Substitutions in an antibody Fv directed at acylphosphatase

The target was a bacterial acylphosphatase: MRCFVAGKVQGVWYRASAKKEAVRLGISGWARNLKDGRVEIFACGDVDKLDLFYAWIKKGPHLARVQEHSREDLPWQDYQGFDSF

The starting Fv, with heavy (H:) and light (L:) chains each numbered sequentially, was: VH: QVQLVESGGGVVRPGRSLRLSCAASGFTKFFGEINWVRQAPGKGLEWVAYIFIVLKEKYYRDSVKGRFTISRDDSKNTLYLQMNSLRTEDTAVYYCARMNEFDSDTFEYEDDADVWGLGTTVTVSS VL: DIVMTQSPLSLSVTPGEPASISCRSSQSLQNRYGNNYLDWYLQKPGHSPQLLIYLASNRFSGVPDRFSGSGSGTEYTLKISRVEAEDVGVYYCMQNFTYTSTFGQGTKLEIK

This is the structural model for those sequences.
């Protein structure tokens, strides 16, 4: 699963909170800030856990305001841990 | 706890090549975004190149584009800056740095938000 | 490339007095969501640069609260409310709006 979120999503602890939520759900992957103001998230895990994680991704942490979001499902890939870039 | 160490600097004549290394230690995992920044003697900082390691996205300063190339050795957790066709204006201390720090005063999950090496010196003179 | 212009290029300050450094960009560093992609670095004599301020106004971890950043668009300011001897060095603004980042010329801060 590859996701993009836009809005008030940078400088609001989004990446750190995404890592915390991913660890809680047993999801691996990464999140990074893009120069256009979006956050890019890559996530690997069980489909039902990915659906729960995407529900969180659409909301974000308390200080975030997610205005736009997208999800692209990808072929399964191995990744270890969850990194904030 | 986490460190970047540059090496491979030296004295060379114009037109020659050097390969700089950026070795990472204390990291549990592959790096995200790494920059090369240089500083000529008595001058200011100058950004040189960028890589997002996971996607191998690379950007170069115009004055080095086509001459400098970033590459990676995954087995050694090392980045390389291949510098070809060196010019006297490339003389500088070269730093590799992780410069990703878009969150608050404290990173809950940071391994290394702002990490710079000590630099390696490149001198290009005839 | 986005040109970053610092003023002054040199600053001599009595300990305990305030200092102010300006940075101007050739184009806006503000994205459509209101974030300003301007960072401040300090390079102390004989050391590698260190981050002070990110996204124009956020202090990096461990940076004293006497450092503050402000500004938006094309004009940014770093302020030190009370300069201490350890603040000596060269201050750089850097645009982080594009992946081809650029630094200002630097402002050398010295103690009188």

All structures and changes in binding were computed, not measured.

Following H:E101N/H:D111Y in trial 1, the complex showed improved predicted binding. The starting design had no reliable pose, but now H:Y111 packed against target D83, and H:N101 grazed target R15, N33 and F85. Removing two negative charges may have eased the approach to D83, although neither substitution was tested alone. The pair became the baseline.

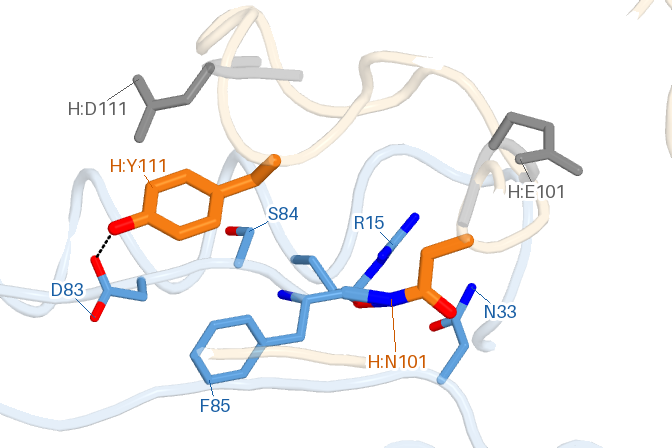
H:E101N/H:D111Y near target R15, D83 and F85, with the old binder laid onto the new pose (old side chains gray, new orange, target residues blue). Dashes in these pictures mark polar contacts in a single prediction; only those that persist from model to model count as bonds in the text.

Scoring H:D105T/H:Y111D in trial 2 suggested unchanged binding. H:T105 lost the aspartate's packing against target W13, and H:D111 only brushed target S84 where the tyrosine had rested on D83. Neither old contact seemed essential at this stage. The baseline stood.

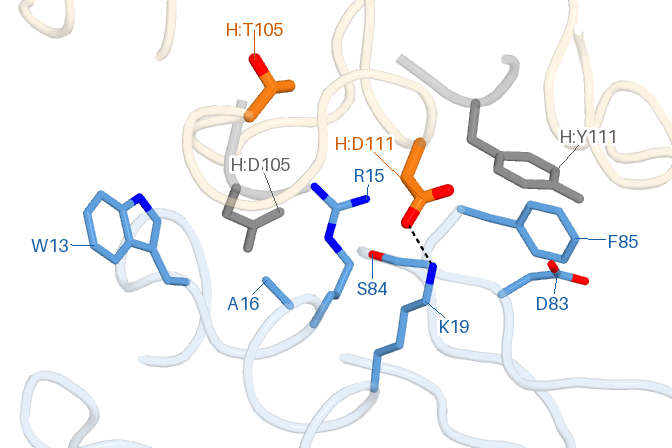
H:D105T/H:Y111D with target W13, D83 and S84.

In trial 3, H:N101I/H:D105M/L:N31E/L:T98W was predicted to weaken the interaction greatly and was dropped. No reliable pose remained. L:N31 had lain beside target D36, which might repel a glutamate, and the other substitutions put hydrophobic bulk near target R15, W13 and K35. No single cause could be assigned.

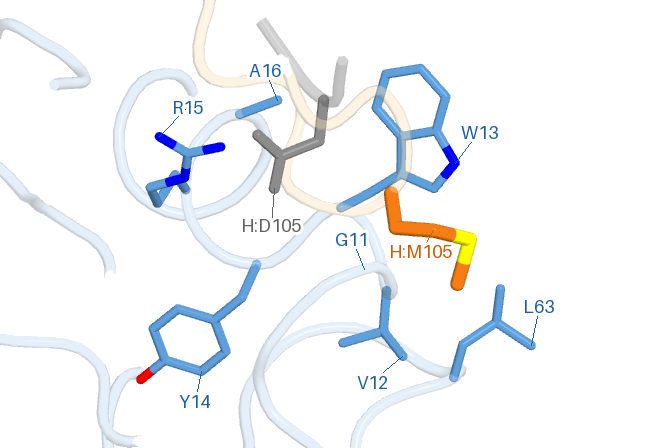
H:D105M near target W13 and R15, with the variant laid onto the earlier pose.

H:F31V, in trial 4, was predicted to come out ahead of the baseline and was kept. Both side chains packed against target F85 from the first heavy-chain loop. The smaller valine may have preserved this hydrophobic contact with less crowding.

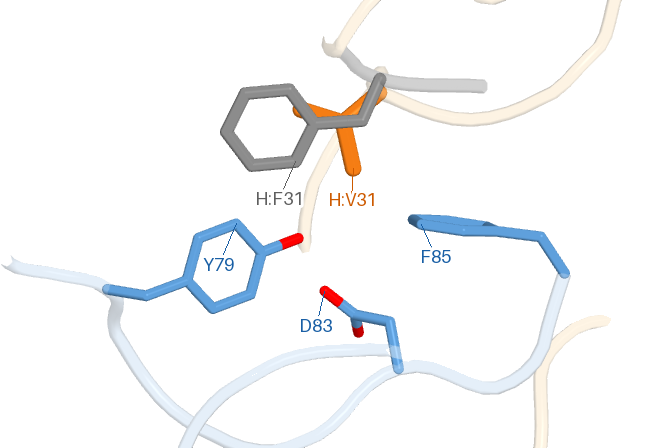
H:F31V with target Y79, D83 and F85.

Following H:T106P in trial 5, modelled binding was about the same. In the third heavy-chain loop, the threonine had skimmed target R15 and A16, whereas the proline lay against target W13. Proline rings often suit aromatic surfaces, but this pairing brought no evident advantage and was not kept.

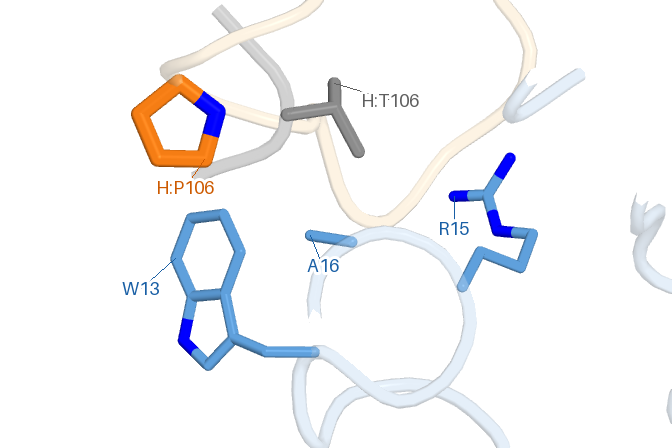
H:T106P with target W13, R15 and A16.

Scoring L:Y33E/L:N58R in trial 6 suggested far poorer binding, and the pair was discarded. The binder could no longer be placed reliably. L:Y33 had covered target A6 and G7, while L:N58 had made no consistent contact. A charge against those small, uncharged residues was a plausible cause, though the arginine could not be excluded.

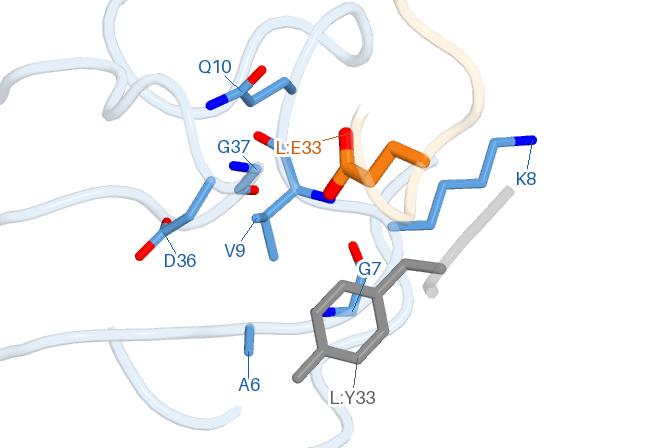
L:Y33E with target A6, G7 and Q10.

In trial 7, H:Y109S/L:R32I/L:Y33Q/L:Y37Q strengthened the predicted interaction, and all four entered the baseline. In the first light-chain loop, L:I32 gave up the arginine's salt bridge to target E68 and grazed D36. L:Q33 replaced the tyrosine's packing with a hydrogen bond to the target G7 backbone and packing against G7, Q10 and G37. L:Q37 bonded to the target K35 backbone, where tyrosine had bonded to Q10. Neither H:Y109 nor H:S109 contacted the target steadily. Neutral amides may have suited the exposed backbone of these target loops, but the gain belonged to the set.

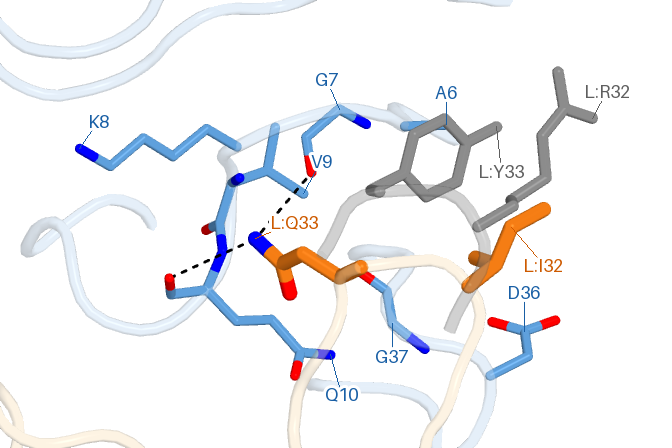
L:R32I/L:Y33Q with target G7, Q10, D36 and G37.

L:N31K/L:T98Y, in trial 8, was predicted to fall behind the baseline and was dropped. L:K31 kept the hydrogen bond to the target K35 backbone but packed against K35 instead of D36, bringing like charges together. L:Y98, like the threonine, only brushed K35. Nearby, L:Q33 switched its bond from target G7 to Q10, and L:N96 lost its bond to K35, suggesting a disturbed polar network.

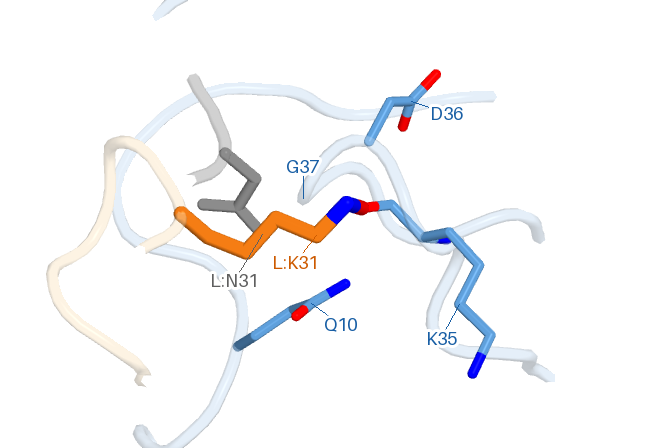
L:N31K with target K35 and D36.

Following L:S101Y in trial 9, the complex showed impaired predicted binding. The serine, in the third light-chain loop, had scarcely reached target K35; the tyrosine packed against it and formed a hydrogen bond. H:D105 also gained packing against target G11. However, L:N96 lost its bond to K35, so the tyrosine may have displaced a better partner. The serine stayed.

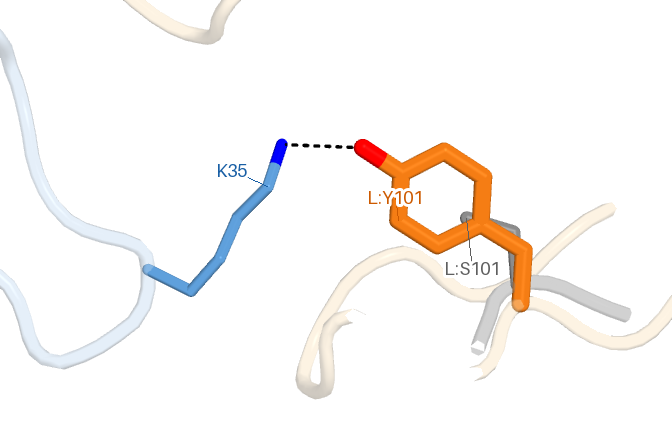
L:S101Y with target K35.

Scoring H:V54P in trial 10 suggested unchanged binding. Both residues packed against target W30 and F85 from the second heavy-chain loop, so this aromatic patch apparently accepted either small nonpolar side chain. The baseline kept valine.

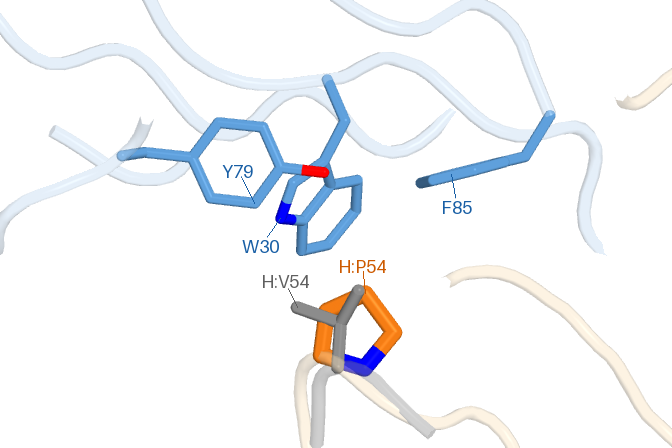
H:V54P with target W30, Y79 and F85.

In trial 11, H:G32S weakened the modelled interaction and was rejected. The serine packed against target F85, which glycine had hardly touched, and contacts appeared elsewhere with target G11, G37 and K35. Yet H:V31 lost its packing against F85, H:F52 its packing against W30, and H:K29 its bond to the Q80 backbone. Glycine probably gave these neighbours room to settle on the target.

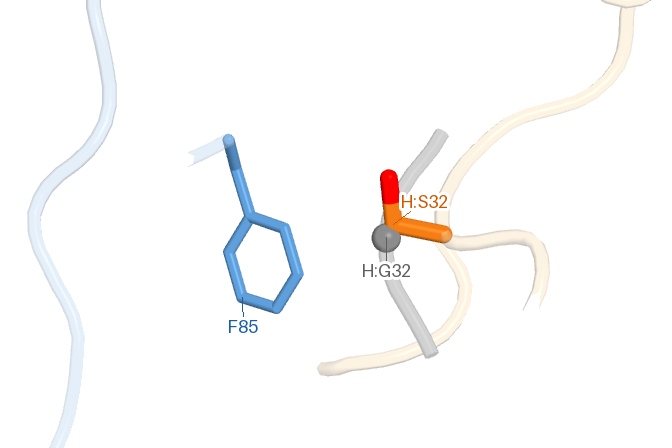
H:G32S with target F85.

H:S104G, in trial 12, was predicted to come out ahead of the baseline and was carried forward. The serine had grazed target G11 and W13, and glycine made no steady contact. However, H:D105 gained packing against target G11 and a hydrogen bond to the V12 backbone, and H:F107 gained packing against target A16, although L:N96 lost a backbone bond to K35. Glycine's flexibility may have let the loop seat more closely.

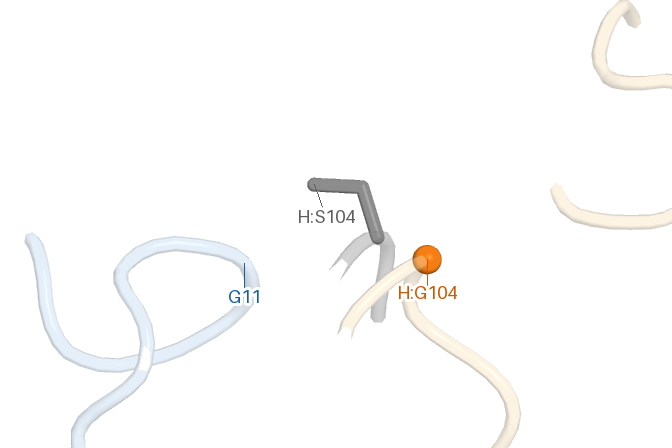
H:S104G with target G11.

Following L:Y99F in trial 13, predicted binding was impaired, so tyrosine stayed. Both rings packed against target K35, but without the hydroxyl the neighbouring L:T98 lost its backbone hydrogen bond to that lysine. The hydroxyl may have helped to position the loop.

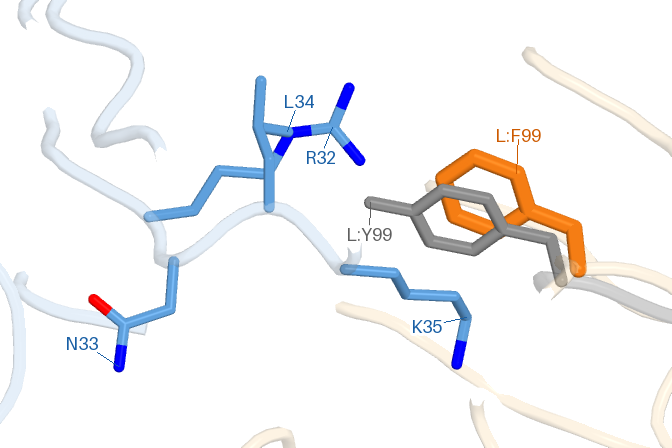
L:Y99F with target R32 through K35.

Scoring H:D105P/H:T106K/H:Y111D/L:N96D in trial 14 suggested poorer binding, and the baseline stood. H:P105 still packed against target W13 but lacked the aspartate's bonds to the V12 and W13 backbone. H:K106 loosened the contact with W13, and H:D111 lost the tyrosine's packing against target F85. L:D96 turned a hydrogen bond with target K35 into a salt bridge. The pose shifted, adding bonds to target R15 and putting H:F30 against F85 in place of H:V31, while H:K29 lost target Q80 and D83. The losses apparently outweighed the gains.

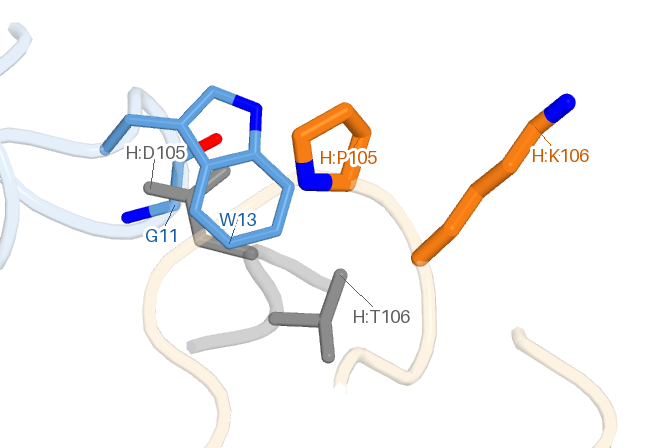
H:D105P/H:T106K near target G11 and W13, with the old binder laid onto the new pose.

In trial 15, H:E33P/L:Y99F greatly weakened the predicted interaction and was discarded. H:P33 brushed target F85, where glutamate had brushed R32, and L:F99 still packed against target K35. L:N96 regained its backbone bond to K35, but H:Y50 lost its bond to target R32, H:D105 its bond to V12, and L:N31 its packing against D36. Since L:Y99F alone had cost less, the proline probably added harm, perhaps by constraining the loop or removing a negative charge near R32.

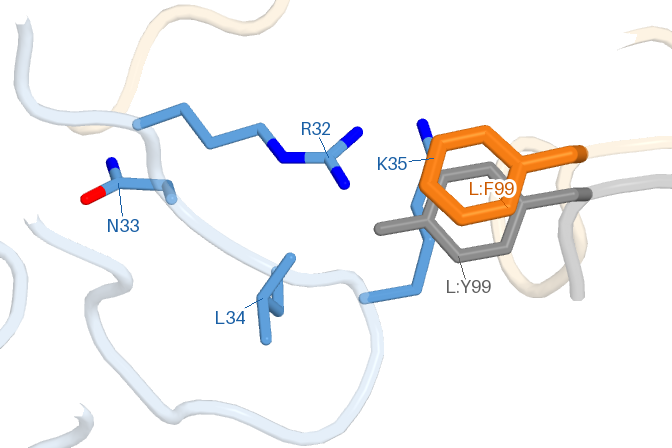
L:Y99F beside target R32, N33, L34 and K35.

H:E57M/H:D103E/H:F107Y/L:N96H, in trial 16, was predicted to fall far behind the baseline and was dropped. H:M57 lost the glutamate's salt bridge to target R32. H:D103 had formed a salt bridge to target R15 and hydrogen bonds to N33 and the G11 backbone; the longer glutamate merely packed against R15 and N33. H:Y107 lost the phenylalanine's contacts. L:H96 bonded to target K35, but L:N31 and L:Q37 no longer did. New bonds elsewhere to target R15 and G37 evidently did not compensate, and no substitution could be blamed alone.

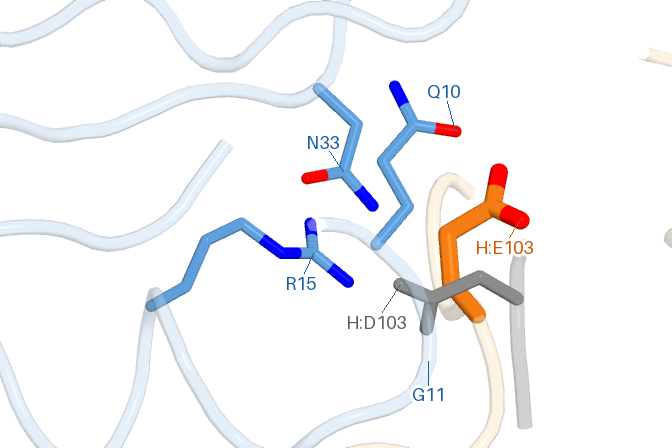
H:D103E with target G11, R15 and N33.

Following H:K29V in trial 17, the complex showed impaired computed binding. The lysine had reached from the first heavy-chain loop to form a salt bridge with target D83 and a hydrogen bond to the Q80 backbone. Short, nonpolar valine made neither, which probably explained the decline, though L:T98 also lost its bond to target K35. Lysine was retained.

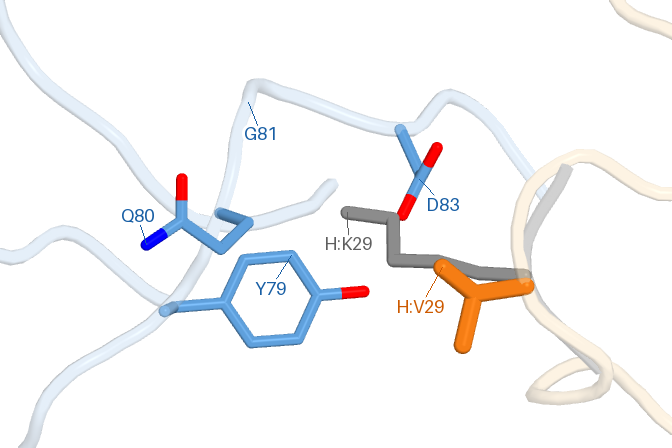
H:K29V with target Q80 and D83.

Scoring H:F107D in trial 18 suggested unchanged binding, and it was not adopted. Phenylalanine had packed against target R15, A16 and S84, whereas aspartate lay against W13, and L:Q37 lost its bond to target K35. The contacts did not explain why so different a residue was tolerated.

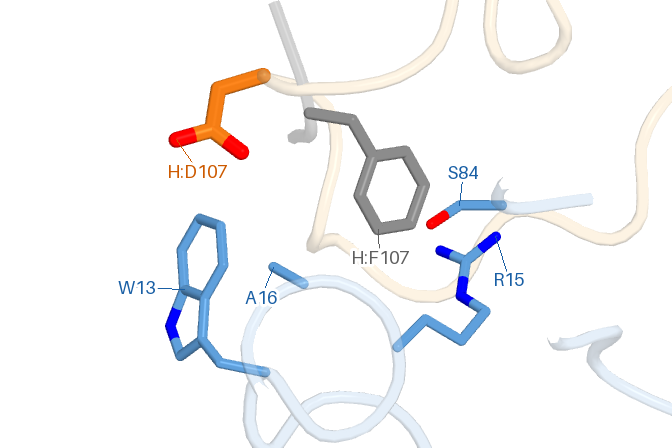
H:F107D with target W13, R15, A16 and S84.

The best design was that of trial 12, carrying H:F31V/H:E101N/H:S104G/H:Y109S/H:D111Y/L:R32I/L:Y33Q/L:Y37Q. It was predicted to bind far better than the start, with moderate confidence in the modelled interface. Its sequence was: VH: QVQLVESGGGVVRPGRSLRLSCAASGFTKFVGEINWVRQAPGKGLEWVAYIFIVLKEKYYRDSVKGRFTISRDDSKNTLYLQMNSLRTEDTAVYYCARMNNFDGDTFESEYDADVWGLGTTVTVSS VL: DIVMTQSPLSLSVTPGEPASISCRSSQSLQNIQGNNQLDWYLQKPGHSPQLLIYLASNRFSGVPDRFSGSGSGTEYTLKISRVEAEDVGVYYCMQNFTYTSTFGQGTKLEIK

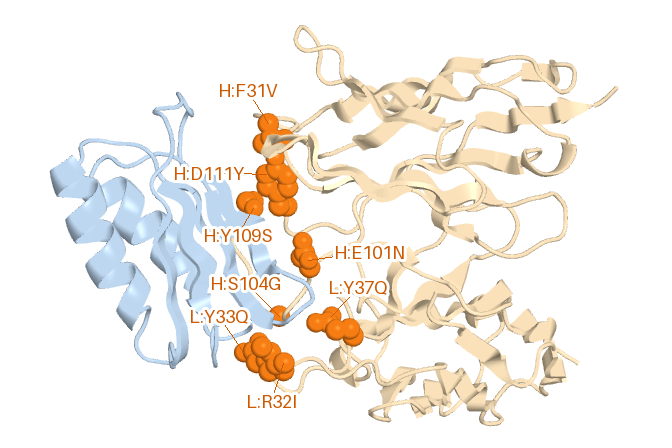
The whole final complex, with the target pale blue, the binder pale orange and side chains that differ from the start as orange spheres.

Overall, the predictions favored nonpolar cover for target W30, Y79 and F85, supplied by H:V31, H:F52, H:V54, H:L55 and H:Y111, with valine preferred to phenylalanine at H:31. Around that patch they favored complementary charges: H:K29 for target D83, H:E57 for R32 (aided by a hydrogen bond from H:Y50), and the short H:D103 for R15. Of these, only H:K29 was tested alone. H:D105 bonded to the target V12 and W13 backbone, and glycine was preferred to serine at H:32 and H:104. Positions H:54, H:106 and H:107 tolerated the single substitutions tried.

On the light chain, the predictions favored neutral polar groups around target K35, from L:N31, L:Q37, L:N96, L:T98 and L:Y99 with its hydroxyl intact. They argued against added bulk beside that lysine, against proline at H:33 in the pairing tested, and against gaining a local contact at the expense of those made by neighbouring residues.